# Substitutions in a minibinder against quinol monooxygenase YgiN

The target was the quinol monooxygenase YgiN from Actinomycetes.

Target sequence: MILITVKFPIREDRLAQWRELSRFYVDAVTAEPGNVFFEFSESVDEPNTFVCIEGFRDGAAGAAHMQQPHVERFMSEMPDIVAAQPQIIYVDTEEVTGFGPMGEIQPRPGPERV

Starting binder sequence: SEEDYSDEEVEELVEYIANSLAEGKSEEIIVNLSPDSEEKVIKLLEGLVMFYEMYGPHNKKKYKAAKTALAQAEAALGKGEVTFKQV

The predicted pose of the binder on its target:
Amino acid sequence: MILITVKFPIREDRLAQWRELSRFYVDAVTAEPGNVFFEFSESVDEPNTFVCIEGFRDGAAGAAHMQQPHVERFMSEMPDIVAAQPQIIYVDTEEVTGFGPMGEIQPRPGPERV
Amino acid sequence: SEEDYSDEEVEELVEYIANSLAEGKSEEIIVNLSPDSEEKVIKLLEGLVMFYEMYGPHNKKKYKAAKTALAQAEAALGKGEVTFKQV
């Protein structure tokens, strides 16, 4: 699996455009057969920074992703939207398959009635 | 004879070729492609080069393998048979 995480620092005056673009992009990327997961989250520590976490099945899935028109749109608009160059981590490994349950934490059941 | 590949089969084929070249395997991979399958393979190899070029500092072996495979597929354009091998 190919695992990617990216930090996107967003210009404060472009947040509305970012929210529209990011909603469109998540919907489009998650519809790709080779996408395992894709989501944006807002950073608790860095205001207006959005963290992307994404998984692609393999290199061929990544190749198919690069050919999509929604990728072209995203790459064309992002230079006007970012406050700084995004920072990226890339991992290509067979040792992971995606999110799984974290056994150390279970949600507490609702109160029991007697 | 020429072979027609589905989109899924093209993805599997391209991944197999790219991994074999990136791992340094000495075995040649010989593939027979119909004109439609040839176009799909070349297009996906172009996408693979672009994908690894974006992440080139992190995956140099697969980037080189993708470029090699693309060059070999382009050199065999219209011939119906492509040989993928280390260079």

All structures and changes in binding were computational predictions, and none was confirmed by experiment.

## 1. Glycine 47 to alanine

Glycine 47, in the binder's second helix, was changed to alanine. The glycine had only grazed Ala63, Met66 and Gln67 on a target helix. Predicted binding was essentially unchanged, and the starting design remained the parent sequence. The new methyl group rested against target Ala63 and Gln67, and binder Glu11 reached target Ala64. These gains may have been offset as binder Phe51 and Tyr55 lost target Ile4, and Phe51 also lost Met66.

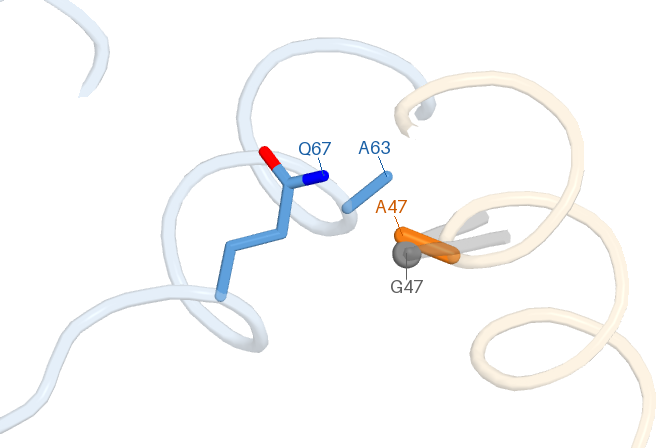
Glycine 47 (gray) to alanine (orange), with target Ala63 and Gln67 (blue). Dashes in these pictures mark polar contacts in a single prediction; the description keeps to bonds found in a majority of the models.

## 2. Tyrosine 55 to leucine

Binder tyrosine 55, near the end of the second helix, lay against Ile4, Ile88 and Tyr90 on the target's strands and was replaced by leucine. The variant was predicted to bind more tightly and became the parent sequence. Leu55 retained Ile4 and Tyr90 but not Ile88, while binder Phe51 parted from target Tyr90. Since contacts were only lost, the benefit may have come from a smaller, wholly nonpolar side chain fitting this hydrophobic surface more easily.

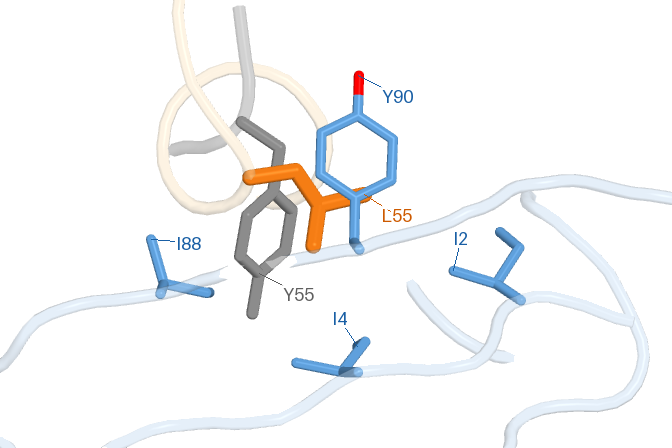
Tyrosine 55 to leucine, with target Ile2, Ile4, Ile88 and Tyr90.

## 3. Leucine 44 to glutamine

Leucine 44 of the binder's second helix, which covered target Ala63 and Ala64, was changed to glutamine. The calculation strongly disfavored this substitution. Gln44 merely brushed target Ala60, Ala63, Ala64 and Gln67. Elsewhere, binder His58 gained a backbone hydrogen bond to target Tyr90, and binder Glu15 stopped packing against target Asp58. A polar amide was probably a poor partner for the alanine methyl groups.

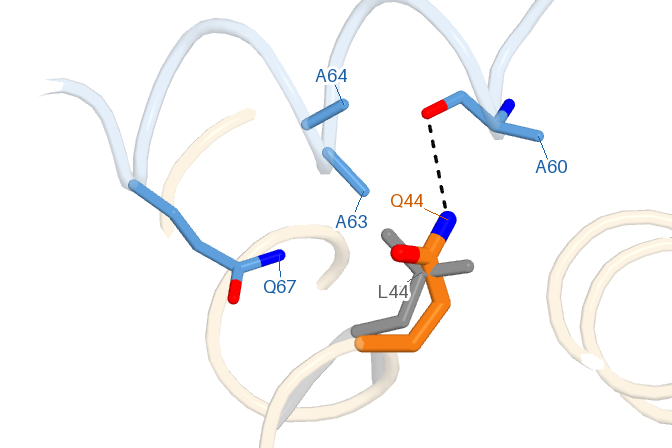
Leucine 44 to glutamine, with target Ala60, Ala63, Ala64 and Gln67.

## 4. Leucine 55 to tryptophan

Binder leucine 55, in contact with target Ile4 and Tyr90, was enlarged to tryptophan. Predicted binding was greatly reduced, so leucine was retained. No reliable bound arrangement emerged, leaving the new contacts unknown. The preference for leucine over both tyrosine and tryptophan suggested limited room at this site.

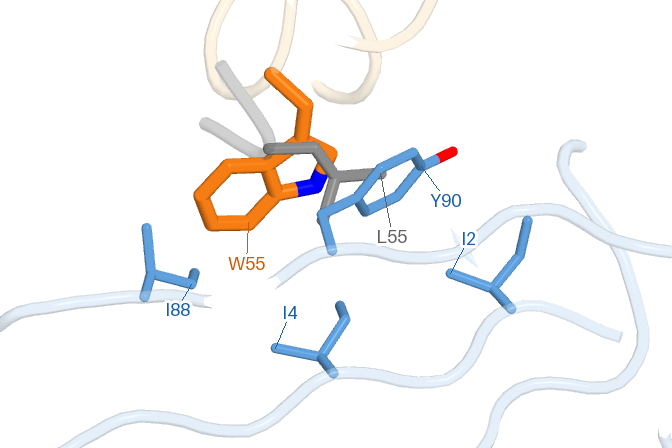
Leucine 55 to tryptophan, with target Ile2, Ile4, Ile88 and Tyr90.

## 5. Lysine 43 to arginine

Lysine 43, in the binder's second helix, made a backbone hydrogen bond to target Gln67 and was exchanged for arginine. The predicted effect was neutral, and the parent sequence stood. Arg43 kept the same bond, consistent with a backbone interaction that depended little on which basic side chain was present.

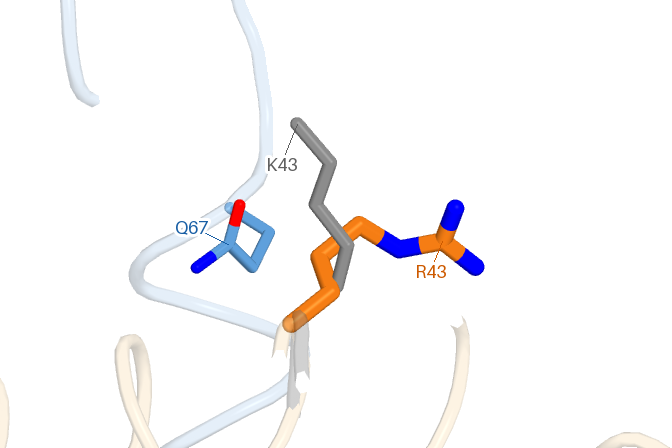
Lysine 43 to arginine, with target Gln67.

## 6. Phenylalanine 51 to tyrosine

Phenylalanine 51 of the binder's second helix was changed to tyrosine. Its ring had bridged the target's strand residues Ile2 and Ile4 and helical residues Gly62 and Met66. The substitution was expected to reduce affinity and was not kept. Tyr51 lost Ile4 but held the others, suggesting that the added hydroxyl was poorly accommodated in this nonpolar site.

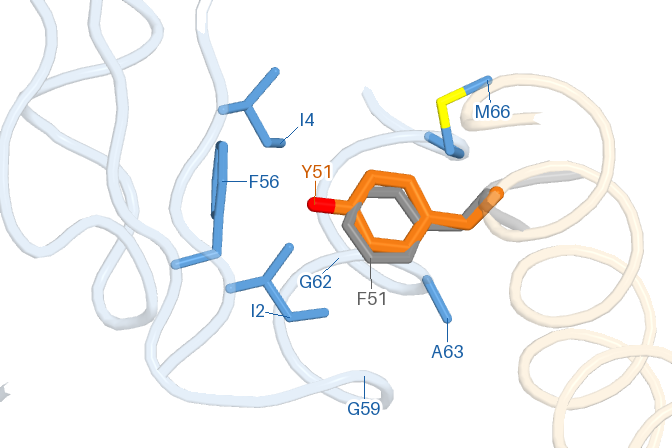
Phenylalanine 51 to tyrosine, with target residues including Ile2, Ile4, Gly62 and Met66.

## 7. Leucine 48 to histidine

Histidine replaced leucine 48, which extended from the binder's second helix onto target Gly59 and Ala63. This variant was predicted to bind far more weakly. His48 reached the same residues, but packing was lost between binder Leu44 and target Ala64, and between binder Glu15 and target Asp58. The rigid, polar ring probably matched this flat surface poorly and disturbed its neighbors.

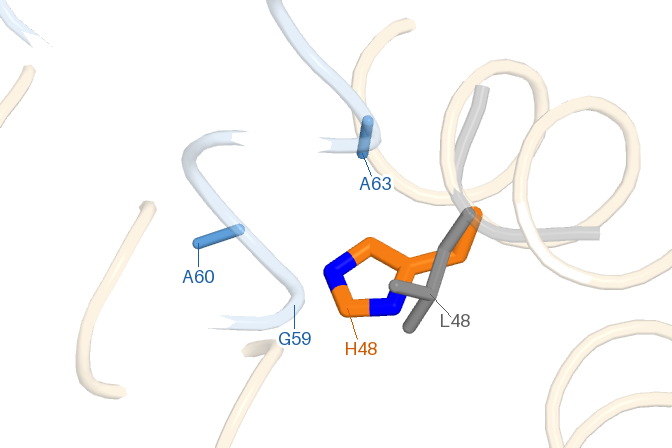
Leucine 48 to histidine, with target Gly59, Ala60 and Ala63.

## 8. Glycine 47 to alanine

Binder glycine 47, still only skimming target Ala63, Met66 and Gln67, was changed to alanine in the parent sequence carrying Leu55. The calculation showed no clear preference, and glycine stayed. Ala47 settled against Ala63 and Gln67, while binder Glu11 lost contact with target Ala60, possibly cancelling a small gain.

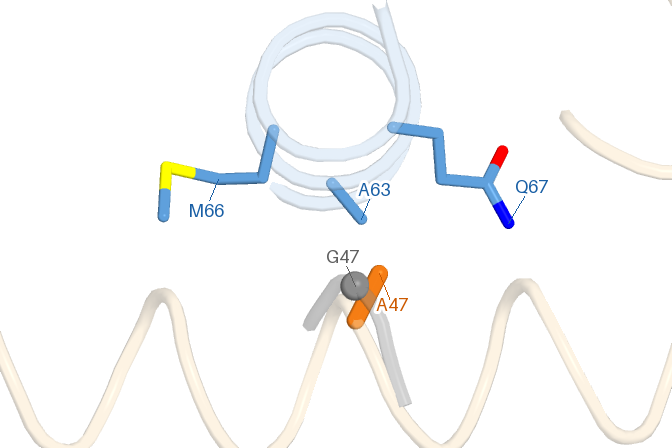
Glycine 47 to alanine, with target Ala63, Met66 and Gln67.

## 9. Leucine 48 to arginine

Binder leucine 48, seated on target Gly59 and Ala63, was changed to arginine. The predicted effect was negative, though less severe than with histidine. Arg48 kept Gly59 but lost Ala63. Both results pointed to a preference for a nonpolar side chain, which arginine's flexible aliphatic stem may have partly met.

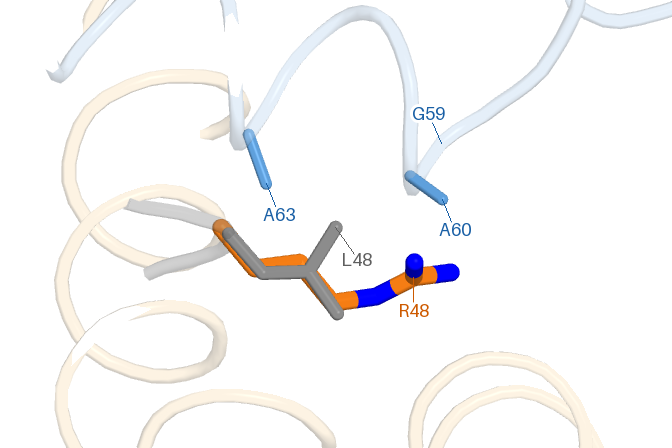
Leucine 48 to arginine, with target Gly59, Ala60 and Ala63.

## 10. Phenylalanine 51 to methionine

Methionine was substituted for binder phenylalanine 51, which contacted target Ile2, Ile4, Gly62 and Met66. Predicted binding was reduced. Met51 gained Gly59 but gave up Ile4 and Met66, and binder Leu55 also lost Ile4. A new hydrogen bond from binder Tyr52 to target Asp92 evidently did not compensate. Together with the tyrosine result, this suggested that the site suited a ring without polar groups.

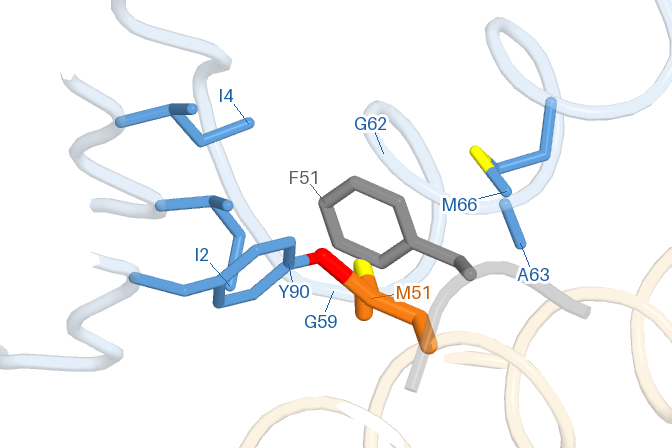
Phenylalanine 51 to methionine, with target residues including Ile2, Ile4, Gly59, Gly62 and Met66.

## 11. Proline 57 to alanine

Proline 57, in the loop after the binder's second helix, had no consistent contact with the target and was changed to alanine. The substitution was expected to enhance affinity and entered the parent sequence. Ala57 lay against target Tyr90. Removing proline's backbone constraint may have let the loop bring a methyl group up to the aromatic ring.

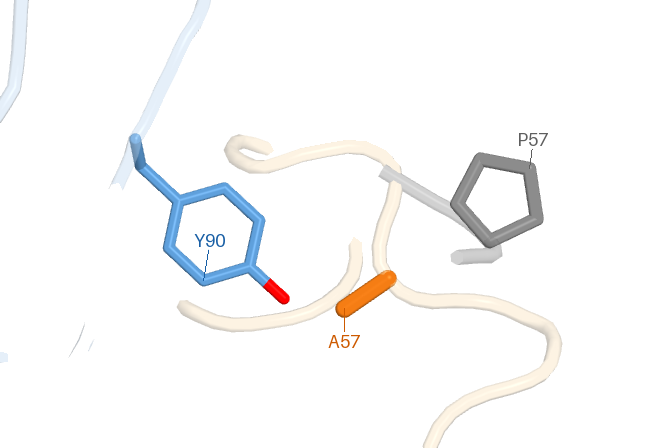
Proline 57 to alanine, with target Tyr90.

## 12. Glutamate 38 to aspartate

Glutamate 38, early in the binder's second helix and without lasting target contact, was shortened to aspartate. The variant was predicted to bind more weakly and was set aside. Asp38 did not engage the target either, so contacts did not explain the result. Aspartate's lower helix propensity was one possible cause.

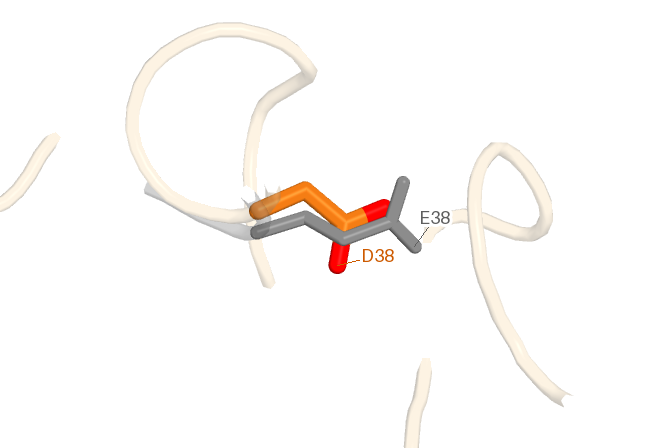
Glutamate 38 to aspartate, with no target residue near enough to show.

## 13. Glycine 47 to alanine

Binder glycine 47, in marginal contact with target Ala63, Met66 and Gln67, was changed to alanine alongside Leu55 and Ala57. Predicted binding was improved, and this variant became the parent sequence. Ala47 again met Ala63 and Gln67. Binder Lys62 gained packing against target Asp92, while binder Phe51 lost a contact with target Phe56. The methyl group plausibly filled a small gap and steadied the helix, but its earlier neutral results suggested that any benefit depended on the surrounding sequence.

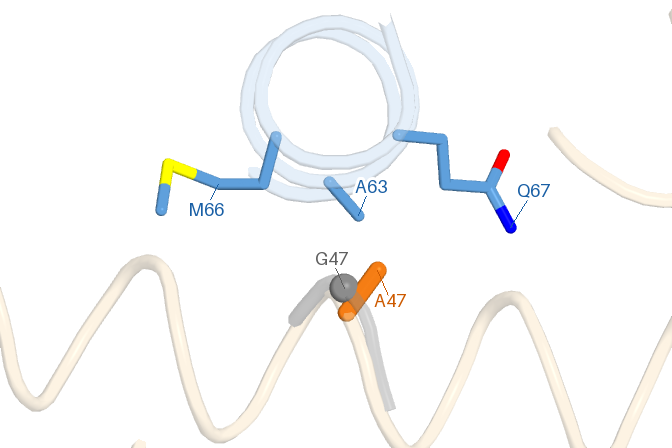
Glycine 47 to alanine, with target Ala63, Met66 and Gln67.

## 14. Aspartate 36 to glutamate

Aspartate 36, near the start of the binder's second helix, made no persistent target contact and was lengthened to glutamate. Expected affinity stayed about the same, and the substitution was not adopted. Glu36 likewise remained clear of the target, and its unchanged charge presumably disturbed little.

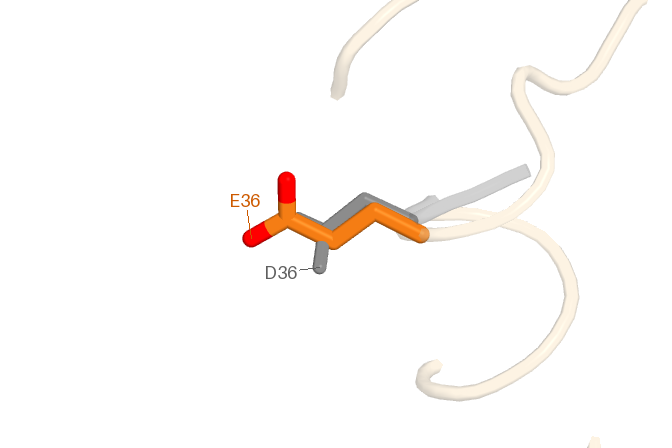
Aspartate 36 to glutamate, with no target residue near enough to show.

## 15. Leucine 44 to serine

Binder leucine 44, lying over target Ala63 and Ala64, was replaced by serine. The predicted effect was strongly negative. Ser44 made only glancing contact with Ala63 and Gln67. The salt bridge from binder Glu11 to target Arg57 disappeared, as did hydrogen bonds from binder Glu15 and Lys43 to target Gly59 and Gln67, respectively. As with glutamine, the likely cause was the loss of a hydrophobic anchor.

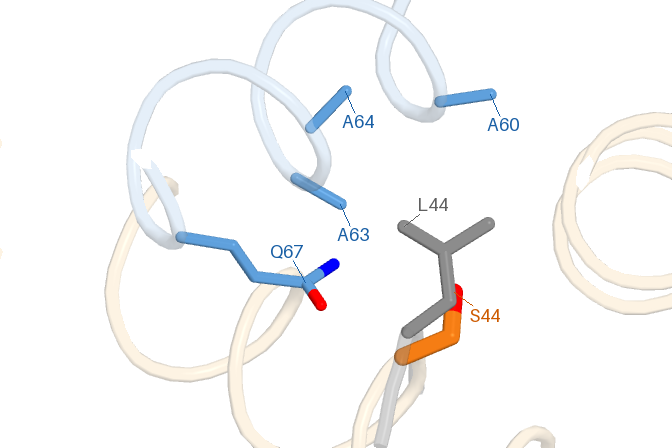
Leucine 44 to serine, with target Ala60, Ala63, Ala64 and Gln67.

## 16. Lysine 62 to histidine

Lysine 62, in the binder's third helix, lay against target Asp92 in a salt bridge and was changed to histidine. The calculation disfavored the substitution, and lysine was kept. His62 scarcely reached Asp92 and formed no salt bridge, probably because histidine is shorter and mostly uncharged at neutral pH.

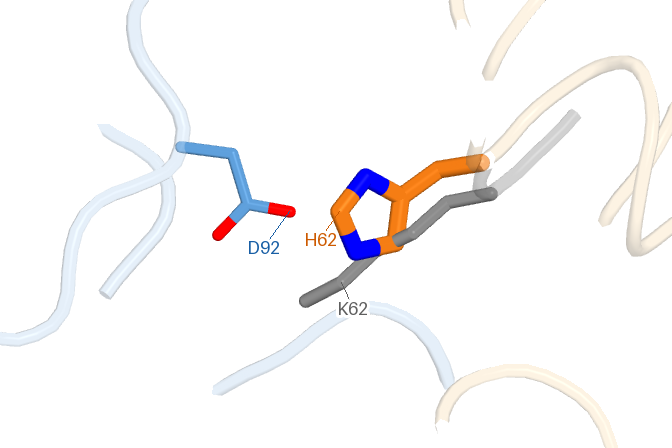
Lysine 62 to histidine, with target Asp92.

## The final design and the target's preferences

The best design came from trial 13 and was predicted to bind far more tightly than the starting design, with a confidently modelled interface. It combined tyrosine 55 to leucine, proline 57 to alanine and glycine 47 to alanine.

Final binder sequence: SEEDYSDEEVEELVEYIANSLAEGKSEEIIVNLSPDSEEKVIKLLEALVMFYEMLGAHNKKKYKAAKTALAQAEAALGKGEVTFKQV

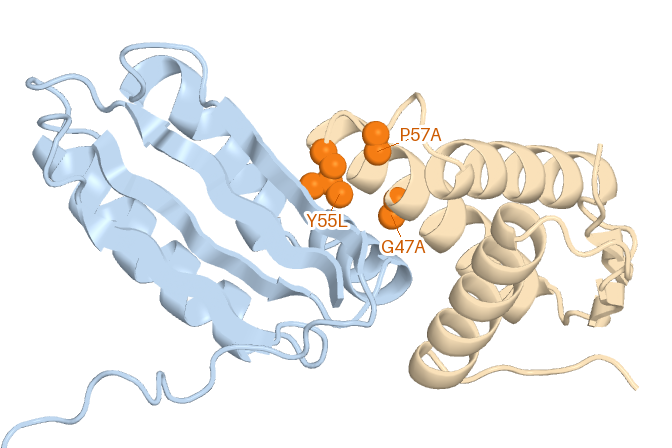
The final complex, with the target pale blue, the binder pale orange and the substituted side chains as orange spheres.

The predictions favored a nonpolar face on the binder's second helix. Leu44 and Leu48 covered the target's small helical residues Gly59, Ala63 and Ala64, while binder Phe51 spanned target Ile2, Ile4, Gly62 and Met66. Binder Leu55 suited target Ile4 and Tyr90. Alanine was favored at binder position 57, against Tyr90, and at position 47, against Ala63 and Gln67, although the latter helped only once Leu55 and Ala57 were both present.

Around this core, the calculation preferred a long, positively charged side chain at binder position 62, opposite target Asp92, and accepted lysine or arginine at 43. Binder Glu11 paired with target Arg57, binder Glu15 hydrogen-bonded to the target backbone at Gly59 and Ala60, and binder Met50 and Met54 contacted target Met66, but these positions were never varied.

The predictions argued most strongly against glutamine or serine at binder position 44, histidine at 48 and tryptophan at 55. They also disfavored arginine at 48, adding a hydroxyl or removing the ring at 51, histidine at 62 and, away from the interface, aspartate at 38.